Engineer: The target is a PsbP C-terminal domain-containing protein from Actinomycetota, possibly just one domain of it: MSALQAEANSAATGDIPDNQVFITFRNPAAHYVLKYPEGWAQQGAGGKVTFRDKNNIVRVVVTSGALPTKEGVRGQVGRLSGATLRGSPRQLTIAGTPALALVYATQSAPNPVTGKRVTLVVDRYYLAHRGKLAVVDLGTPEGVDNVDAYRLMIESFRWR

The starting design is a 63-residue minibinder: QRRRFSKAEKIYIRRAFHAAQQEFQQDLERRKARGRALSPAAEWLLQEAFSQMRDQLFAALAQ

Structure prediction before any mutation:
């Protein structure tokens, strides 16, 4: 299999290529910046922005609030219809700022042409600063490995 | 094999694609605001067309 054919196969399954260029999204209304893959569709503004390509989705929701507790976020995921927490929430640092992370699985909306759903594995991050709370969801179809790309994206998040 | 594009041309082409995609997304939002949203199937088709065009362009520029 040629390198070109391998890249085409990965793009069809939703893999983000190793040579993907990332560009900066600036959100002055919600006071953050974030890098996302060049060529992904960006929708929304202000407190809710979504970046999509194929079945990959990255969503940023900003509200007022403090960083939640591990128990609080377990409850939040438990109230998401059709979502299943995978593993336990963990505390970490993103760009010098305390954060919470967890992983959950859920079903996509049905494809409007085929009617089919896919299982999404979602990396969810909570980032707080000065009374603002960002919830960043990075969703990938199950069986697709976007770990390095999504790490780059979340580590690029900065409050402004 | 012939390299077809300068570094500046590659940057221009990537930016031109980005601008077109941004305008498309803005137009979708304007249509929704005016009560003229496309059907979900039509919107999906156009999004897939942009995704396929991006894949072809970026693969060609990677040469």
């Amino acid at each position: 299999m040629s390198a070109l054919q391998a890249e085409a196969n990965s793009a069809a399954t939703g893999d983000i290529p190793d040579n993907q260029v990332f560009i900066t999204f600036r959100n002055p209304a919600a006071h953050y910046v974030l890098k996302y893959p060049e060529g992904w569709a960006q929708q929304g503004a202000g407190g809710k922005v979504t970046f999509r390509d194929k079945n990959n989705i990255v969503r940023v929701v900003v509200t007022s609030g403090a960083l939640p507790t591990k128990e609080g976020v377990r409850g939040q995921v438990g109230r998401l219809s059709g979502a299943t927490l995978r593993g336990s929430p963990r505390q970490l640092t993103i760009a010098g700022t305390p954060a919470l992370a967890l992983v959950y699985a859920t079903q996509s909306a049905p494809n409007p042409v085929t009617g089919k759903r896919v299982t999404l594995v979602v990396d969810r991050y909570y980032l707080a600063h000065r009374g603002k709370l960002a919830v960043v969801d990075l969703g990938t179809p199950e069986g697709v490995d976007n770990v390095d790309a999504y790490r780059l994206m979340i580590e690029s998040f900065r409050w402004r | 094999q012939r390299r077809r594009f300068s570094k500046a041309e590659k940057i221009y082409i990537r930016r031109a694609f980005h601008a077109a995609q941004q305008e498309f997304q803005q137009d979708l939002e304007r249509r929704k605001a005016r009560g003229r949203a496309l059907s979900p199937a039509a919107e999906w088709l156009l999004q897939e067309a942009f995704s396929q065009m991006r894949d072809q362009l970026f693969a060609a520029l990677a040469q």

Where do they meet?

Analyst: The binder's first helix lies along target residues E38 to G44, which include a short strand. Its second helix reaches target A11, E38, G39, the charged pair D53 and K54, and the loop from N111 to V113. All structures and outcomes here are predictions, with no affinity measurements behind them.

Engineer: Binder F58, on the second helix, rests against target E38. Would you expect F58Y to help the binder engage?

Analyst: Yes, it should help. The tyrosine lies against target N19 and Q20, hydrogen bonding to Q20 and, through its backbone, to N19. Binder H18 also gains contact with target I23 and Y36. A ring with a polar tip probably suits this polar loop. This becomes the parent sequence, the best so far and the base for the next change.

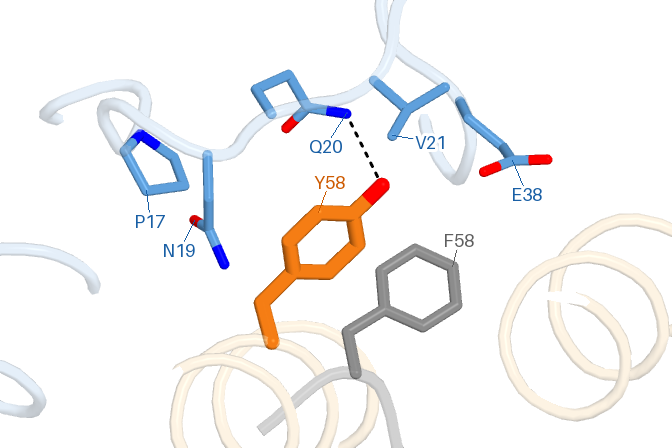
F58Y, with the old side chain in gray, the new one in orange, and target P17, N19, Q20, V21 and E38 in blue. In every panel, a dashed line is a polar contact in that particular model; only those that persist from model to model count as bonds in the text.

Engineer: Would Y58R, replacing that tyrosine beside target N19 and Q20, make the binder better?

Analyst: Probably not; it looks far worse, and no reliable bound arrangement emerges. Arginine can donate hydrogen bonds, but its flexible, charged chain may be a poor substitute for the ring.

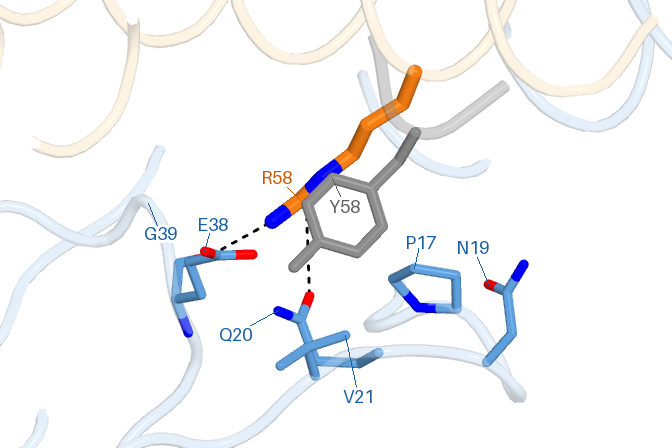
Y58R beside target P17, N19, Q20 and V21.

Engineer: Binder Q25, on the first helix, touches target A41 and hydrogen bonds to Q43, while binder Y58 holds the N19 loop. True or false: Q25M with Y58N would boost affinity.

Analyst: False; predicted affinity goes down. Methionine keeps the packing but loses the hydrogen bond, and asparagine finds no lasting partner. Either loss could be responsible.

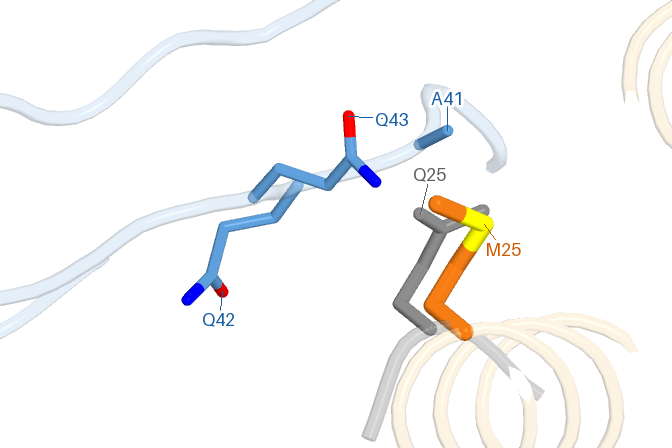
Q25M beside target A41, Q42 and Q43.

Engineer: Binder R14, on the first helix, touches target V21 and forms a salt bridge with E38. Binder A41, on the second, grazes target P112 and V113. With R14V and A41G, does the binder hold on any differently?

Analyst: Yes, it is predicted to lose much of its hold, and its placement becomes uncertain. Valine cannot make the salt bridge, and glycine may loosen the helix, but this step doesn't separate those effects.

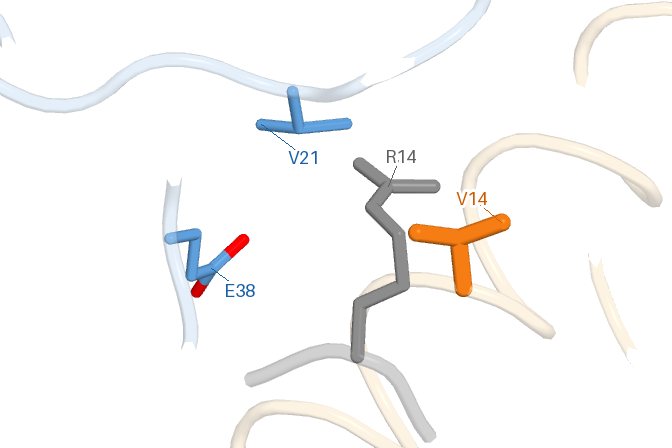
R14V beside target V21 and E38.

Engineer: Binder F17 and R54, one on each helix, both lean on target G39. R54 also hydrogen bonds to target Q20 and pairs with D53, near the target's positive K54. Would you expect F17Q with R54K to help?

Analyst: Yes, it should help a great deal. Yet Q17 only brushes target G39, and the new lysine keeps the Q20 and G39 contacts without the salt bridge. Binder Q21 and E29 also lose hydrogen bonds to the target backbone, so the contacts don't explain the gain. Both changes enter the parent sequence.

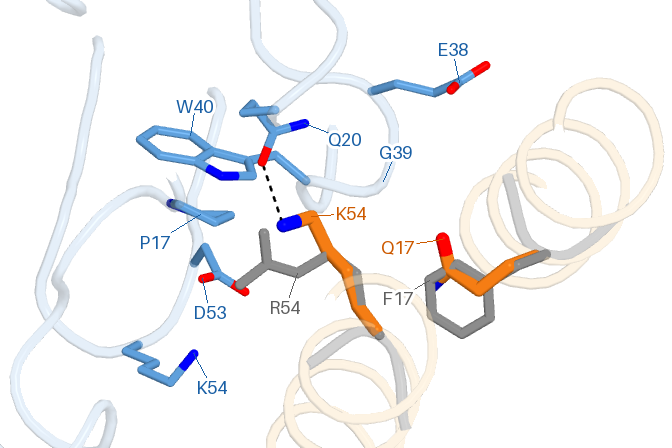
R54K and F17Q among target Q20, E38, G39, D53 and K54.

Engineer: On the first helix, binder Q21 sits against target A41, and binder E29 just reaches target Q43. Would Q21T with E29D make the binder better?

Analyst: Probably, yes. Threonine keeps the A41 contact, and aspartate hydrogen bonds to Q43, against which binder Q25 now packs instead of bonding. Binder Q22 gains hydrogen bonds to the backbone of target W40 and Q42. The shorter side chains may let the helix settle along the strand. Both are carried forward.

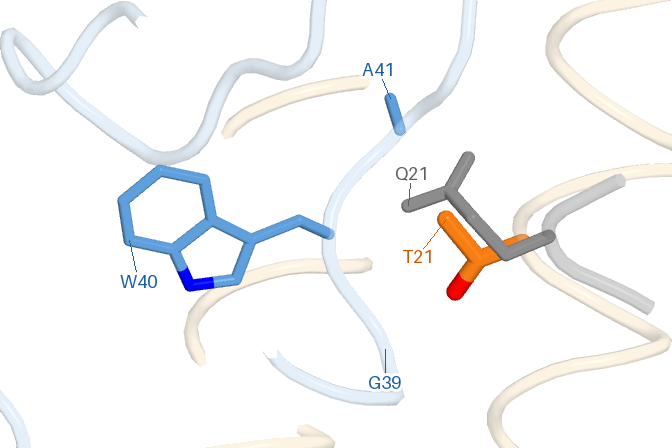
Q21T beside target G39, W40 and A41.

Engineer: Binder T21 touches target A41, and binder S51, on the second helix, hydrogen bonds to target D53 and K54. True or false: T21Q with S51A would boost affinity.

Analyst: False; computed affinity falls sharply, with no dependable model of the complex. Alanine lacks the hydroxyl that engages the charged pair, and glutamine undoes part of the previous step. Either or both may matter.

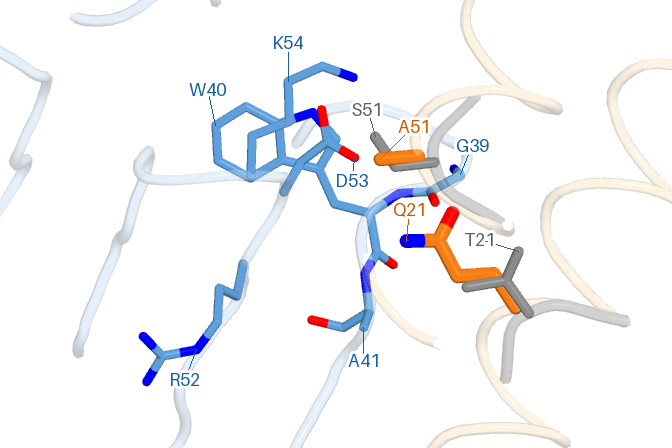
T21Q and S51A overlaid on the parent's pose, near target G39, A41, D53 and K54.

Engineer: Binder A59, late in the second helix, makes only glancing contact with target L4 and E7. If we swap in A59I, does the hold change?

Analyst: Yes, the modelled hold is much weaker. That is despite isoleucine packing against target L4, E7 and A8, and binder L45 reaching target V113. The contacts offer no clear cause, and they show that added packing need not improve a design.

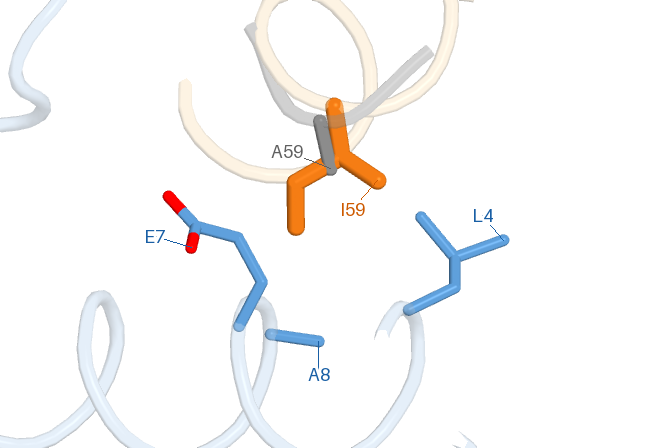
A59I beside target L4, E7 and A8.

Engineer: Binder Q25 lies against target A41 and Q43, while binder W44, on the second helix, covers target N111, P112 and V113. Would you expect Q25Y with W44Y to help?

Analyst: No, predicted engagement seems unaffected. Both tyrosines keep the earlier packing, and Y44 adds target N9. The loop may accept either aromatic ring, though the two changes could offset each other. The parent sequence stays.

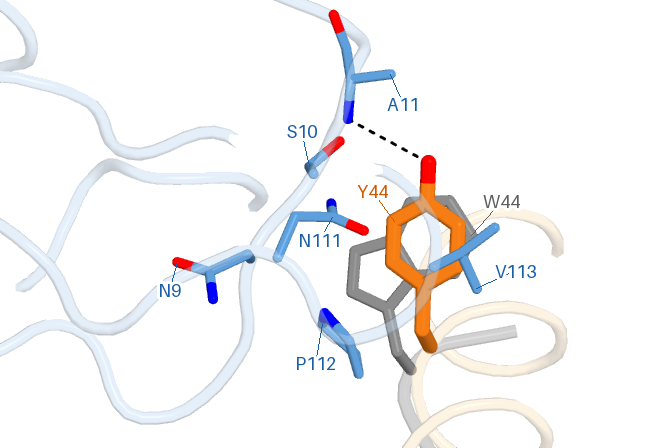
W44Y beside target N9, N111, P112 and V113.

Engineer: Binder Q22 bonds to the backbone of target W40 and Q42, and binder A41 skims target P112 and V113. Would Q22N with A41N make the binder better?

Analyst: Probably not; it looks much worse. N41 remains at the fringe, N22 has no stable contact, and binder Q25 comes away from target Q43. Asparagine is one carbon shorter than glutamine and plausibly can't reach the strand, although A41N may contribute too.

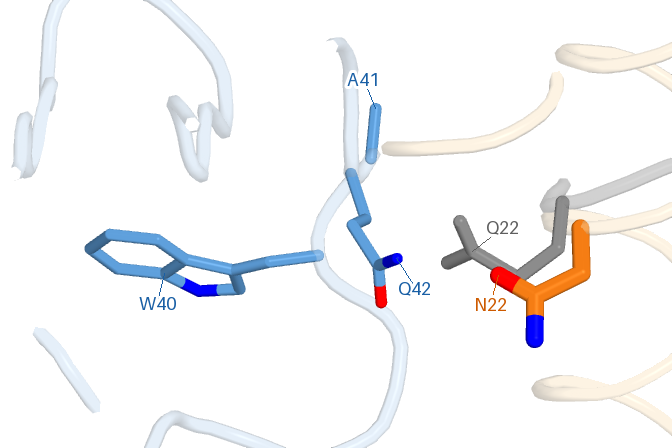
Q22N beside target W40, A41 and Q42.

Engineer: Binder P40, early in the second helix, rests on target P112. True or false: P40V would boost affinity.

Analyst: False; expected affinity drops steeply. Valine still touches P112, but farther away binder Y58 loses target P17 and its bond to the V21 backbone, gaining one to E38. Proline's rigidity may help position the whole helix.

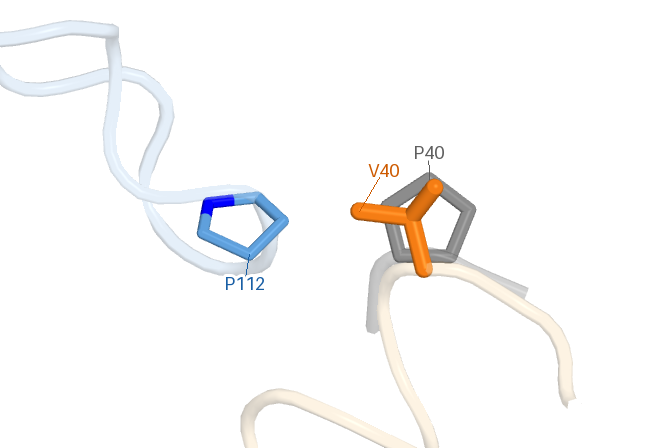
P40V beside target P112.

Engineer: Binder E48, midway along the second helix, hardly reaches target K54. The binder's own K54 touches target G39 and, in the current parent sequence, pairs with D53. With E48Q and K54R, does it hold on any differently?

Analyst: Yes, it is predicted to hold far less well. Both new residues keep the old contacts, but binder S51 loses its bond to target K54, and binder Y58 leaves target P17. Bulkier arginine may disturb its neighbours, which would fit the earlier gain with lysine, but neither step isolates position 54.

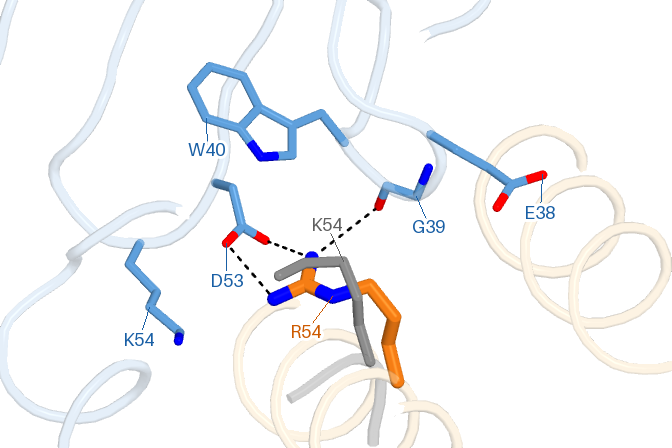
Binder K54R among target E38, G39, W40, D53 and K54.

Engineer: Binder L61, near the chain's end, lightly brushes target N19. Would you expect L61F to help?

Analyst: No, it should hinder engagement severely. With no trustworthy placement of the binder, the cause is unclear. The larger ring might crowd the loop or upset the binder's own packing.

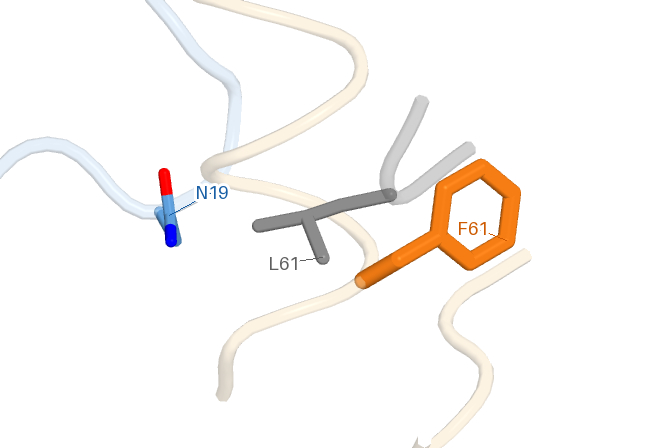
L61F beside target N19.

Engineer: Binder A41 only skirts target P112 and V113, as binder E48 does target K54. Would A41L with E48D make the binder better?

Analyst: Probably not; it looks worse. Leucine gains no real packing, and aspartate has no consistent partner. Binder P40 and Y58 lose contact with target P112 and P17 respectively, suggesting that peripheral changes can alter how the second helix sits.

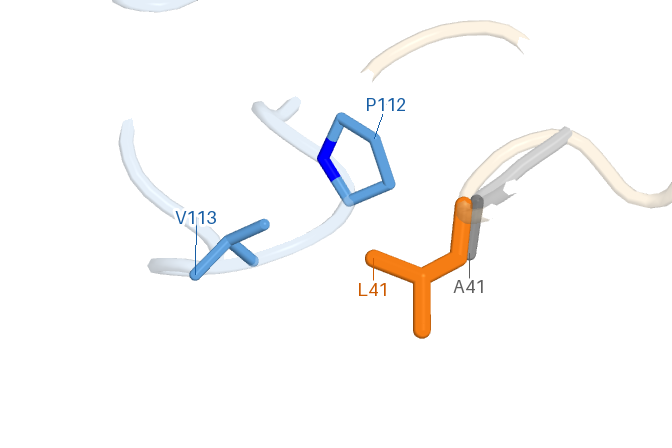
Binder A41L beside target P112 and V113.

Engineer: Take binder Q25, against target A41 and Q43, and binder W44, over the target's P112 loop. True or false: Q25G with W44Y would boost affinity.

Analyst: False; modelled affinity goes down. Tyrosine keeps the loop contacts and hydrogen bonds to target N111, but glycine scarcely meets the strand, and binder D29 trades target Q43 for the G44 backbone. Since W44Y is tolerated alongside Q25Y, glycine is the likelier cause, through lost packing or a less stable helix.

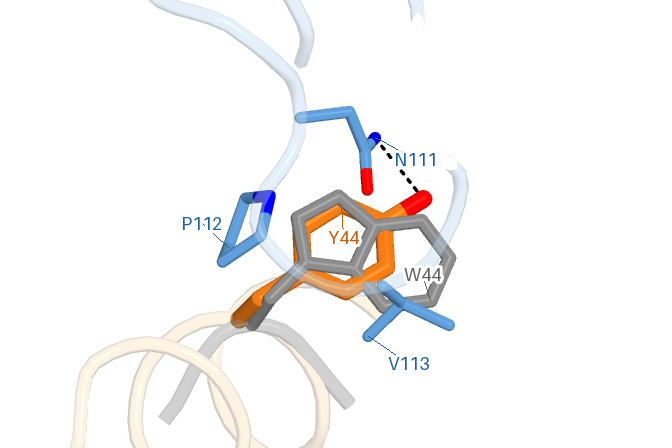
W44Y beside target N111, P112 and V113.

Engineer: Binder D55 touches target A11 and forms a salt bridge with target K54. Binder Y58 engages target P17, N19, Q20 and V21. If we swap in D55P and Y58R, does the hold change?

Analyst: Yes, the predicted hold is far poorer, and no convincing complex emerges. Y58R is already very damaging alone in an earlier parent sequence. Proline removes the charge and may kink the second helix as well.

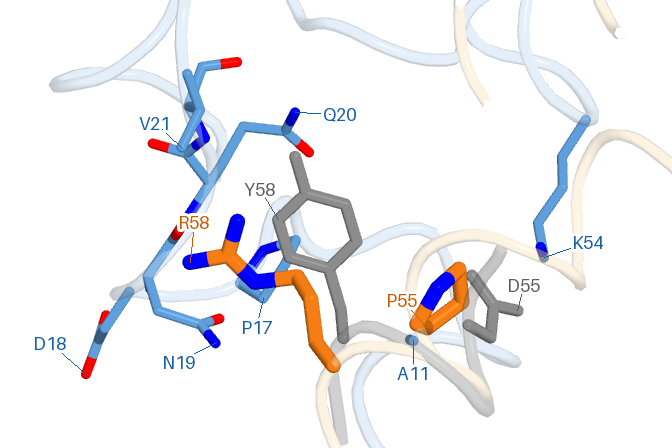
Y58R and D55P overlaid on the parent's pose, near target A11, P17, N19, Q20 and K54.

Engineer: Binder D29 hydrogen bonds to target Q43, and binder A59 grazes target L4 and E7. Would you expect D29H with A59Y to help?

Analyst: No, it should hinder engagement greatly. Neither new residue keeps a partner, and the binder shifts, with its H18 leaving target I23 and Y36 and bonding to E38. Bulk at 59 may be unwelcome, as with isoleucine, but losing the Q43 bond could also count.

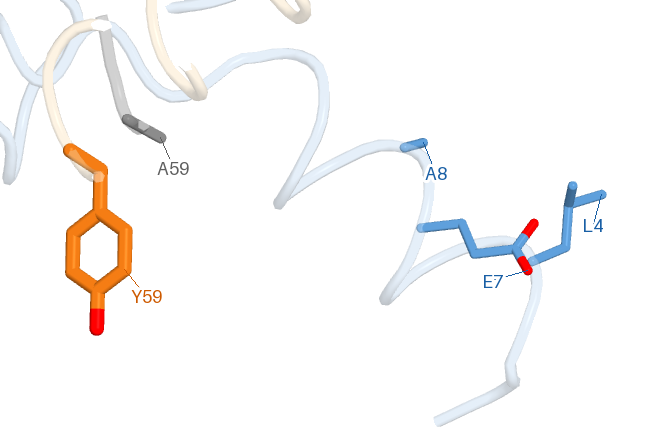
A59Y beside target L4, E7 and A8.

Engineer: Binder R14 meets target V21 and E38, and binder W44 spans target N111 to V113. Would R14F with W44Q make the binder better?

Analyst: Probably not; it looks far worse, and the binder has no well-defined position. Removing a salt bridge and a broad aromatic surface probably weakens two separate anchors, in unknown proportions.

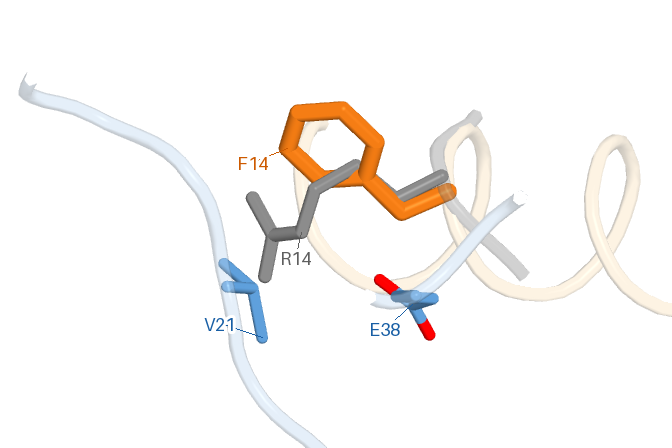
R14F overlaid on the parent's pose, near target V21 and E38.

Engineer: Which design comes out best overall?

Analyst: The one carrying F17Q, Q21T, E29D, R54K and F58Y. It is predicted to bind far better than the start, with a confidently modelled interface: QRRRFSKAEKIYIRRAQHAATQEFQQDLDRRKARGRALSPAAEWLLQEAFSQMKDQLYAALAQ

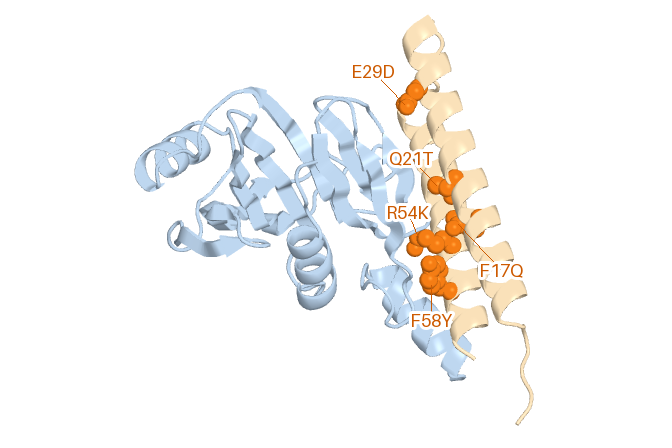
The whole final complex, with the target in pale blue, the binder in pale orange and the side chains that differ from the start as orange spheres.

Engineer: What does this target want from a binder?

Analyst: On the binder's first helix, the predictions favor a positive R14 beside target E38, H18 against target I23 and Y36, and a glutamine at 22 long enough to reach the strand backbone. Short, polar T21 and D29 are favored together, and position 25 seems to need a side chain that packs against target A41 and Q43.

On the second helix, they favor proline at 40 and an aromatic ring at 44 over the target's P112 loop. Binder S51, K54 and D55 supply a hydroxyl and complementary charges for target D53 and K54, though the lysine's benefit can't be separated from that of F17Q. The clearest single preference is tyrosine at 58, combining packing and hydrogen bonds along the target's N19 loop.

They disfavor arginine at 58, valine at 40 and extra bulk at 59 or 61. Less certainly, since the evidence comes from paired changes, they argue against shortening Q22, putting glycine in either helix, or removing the charge at 14 or the hydroxyl at 51.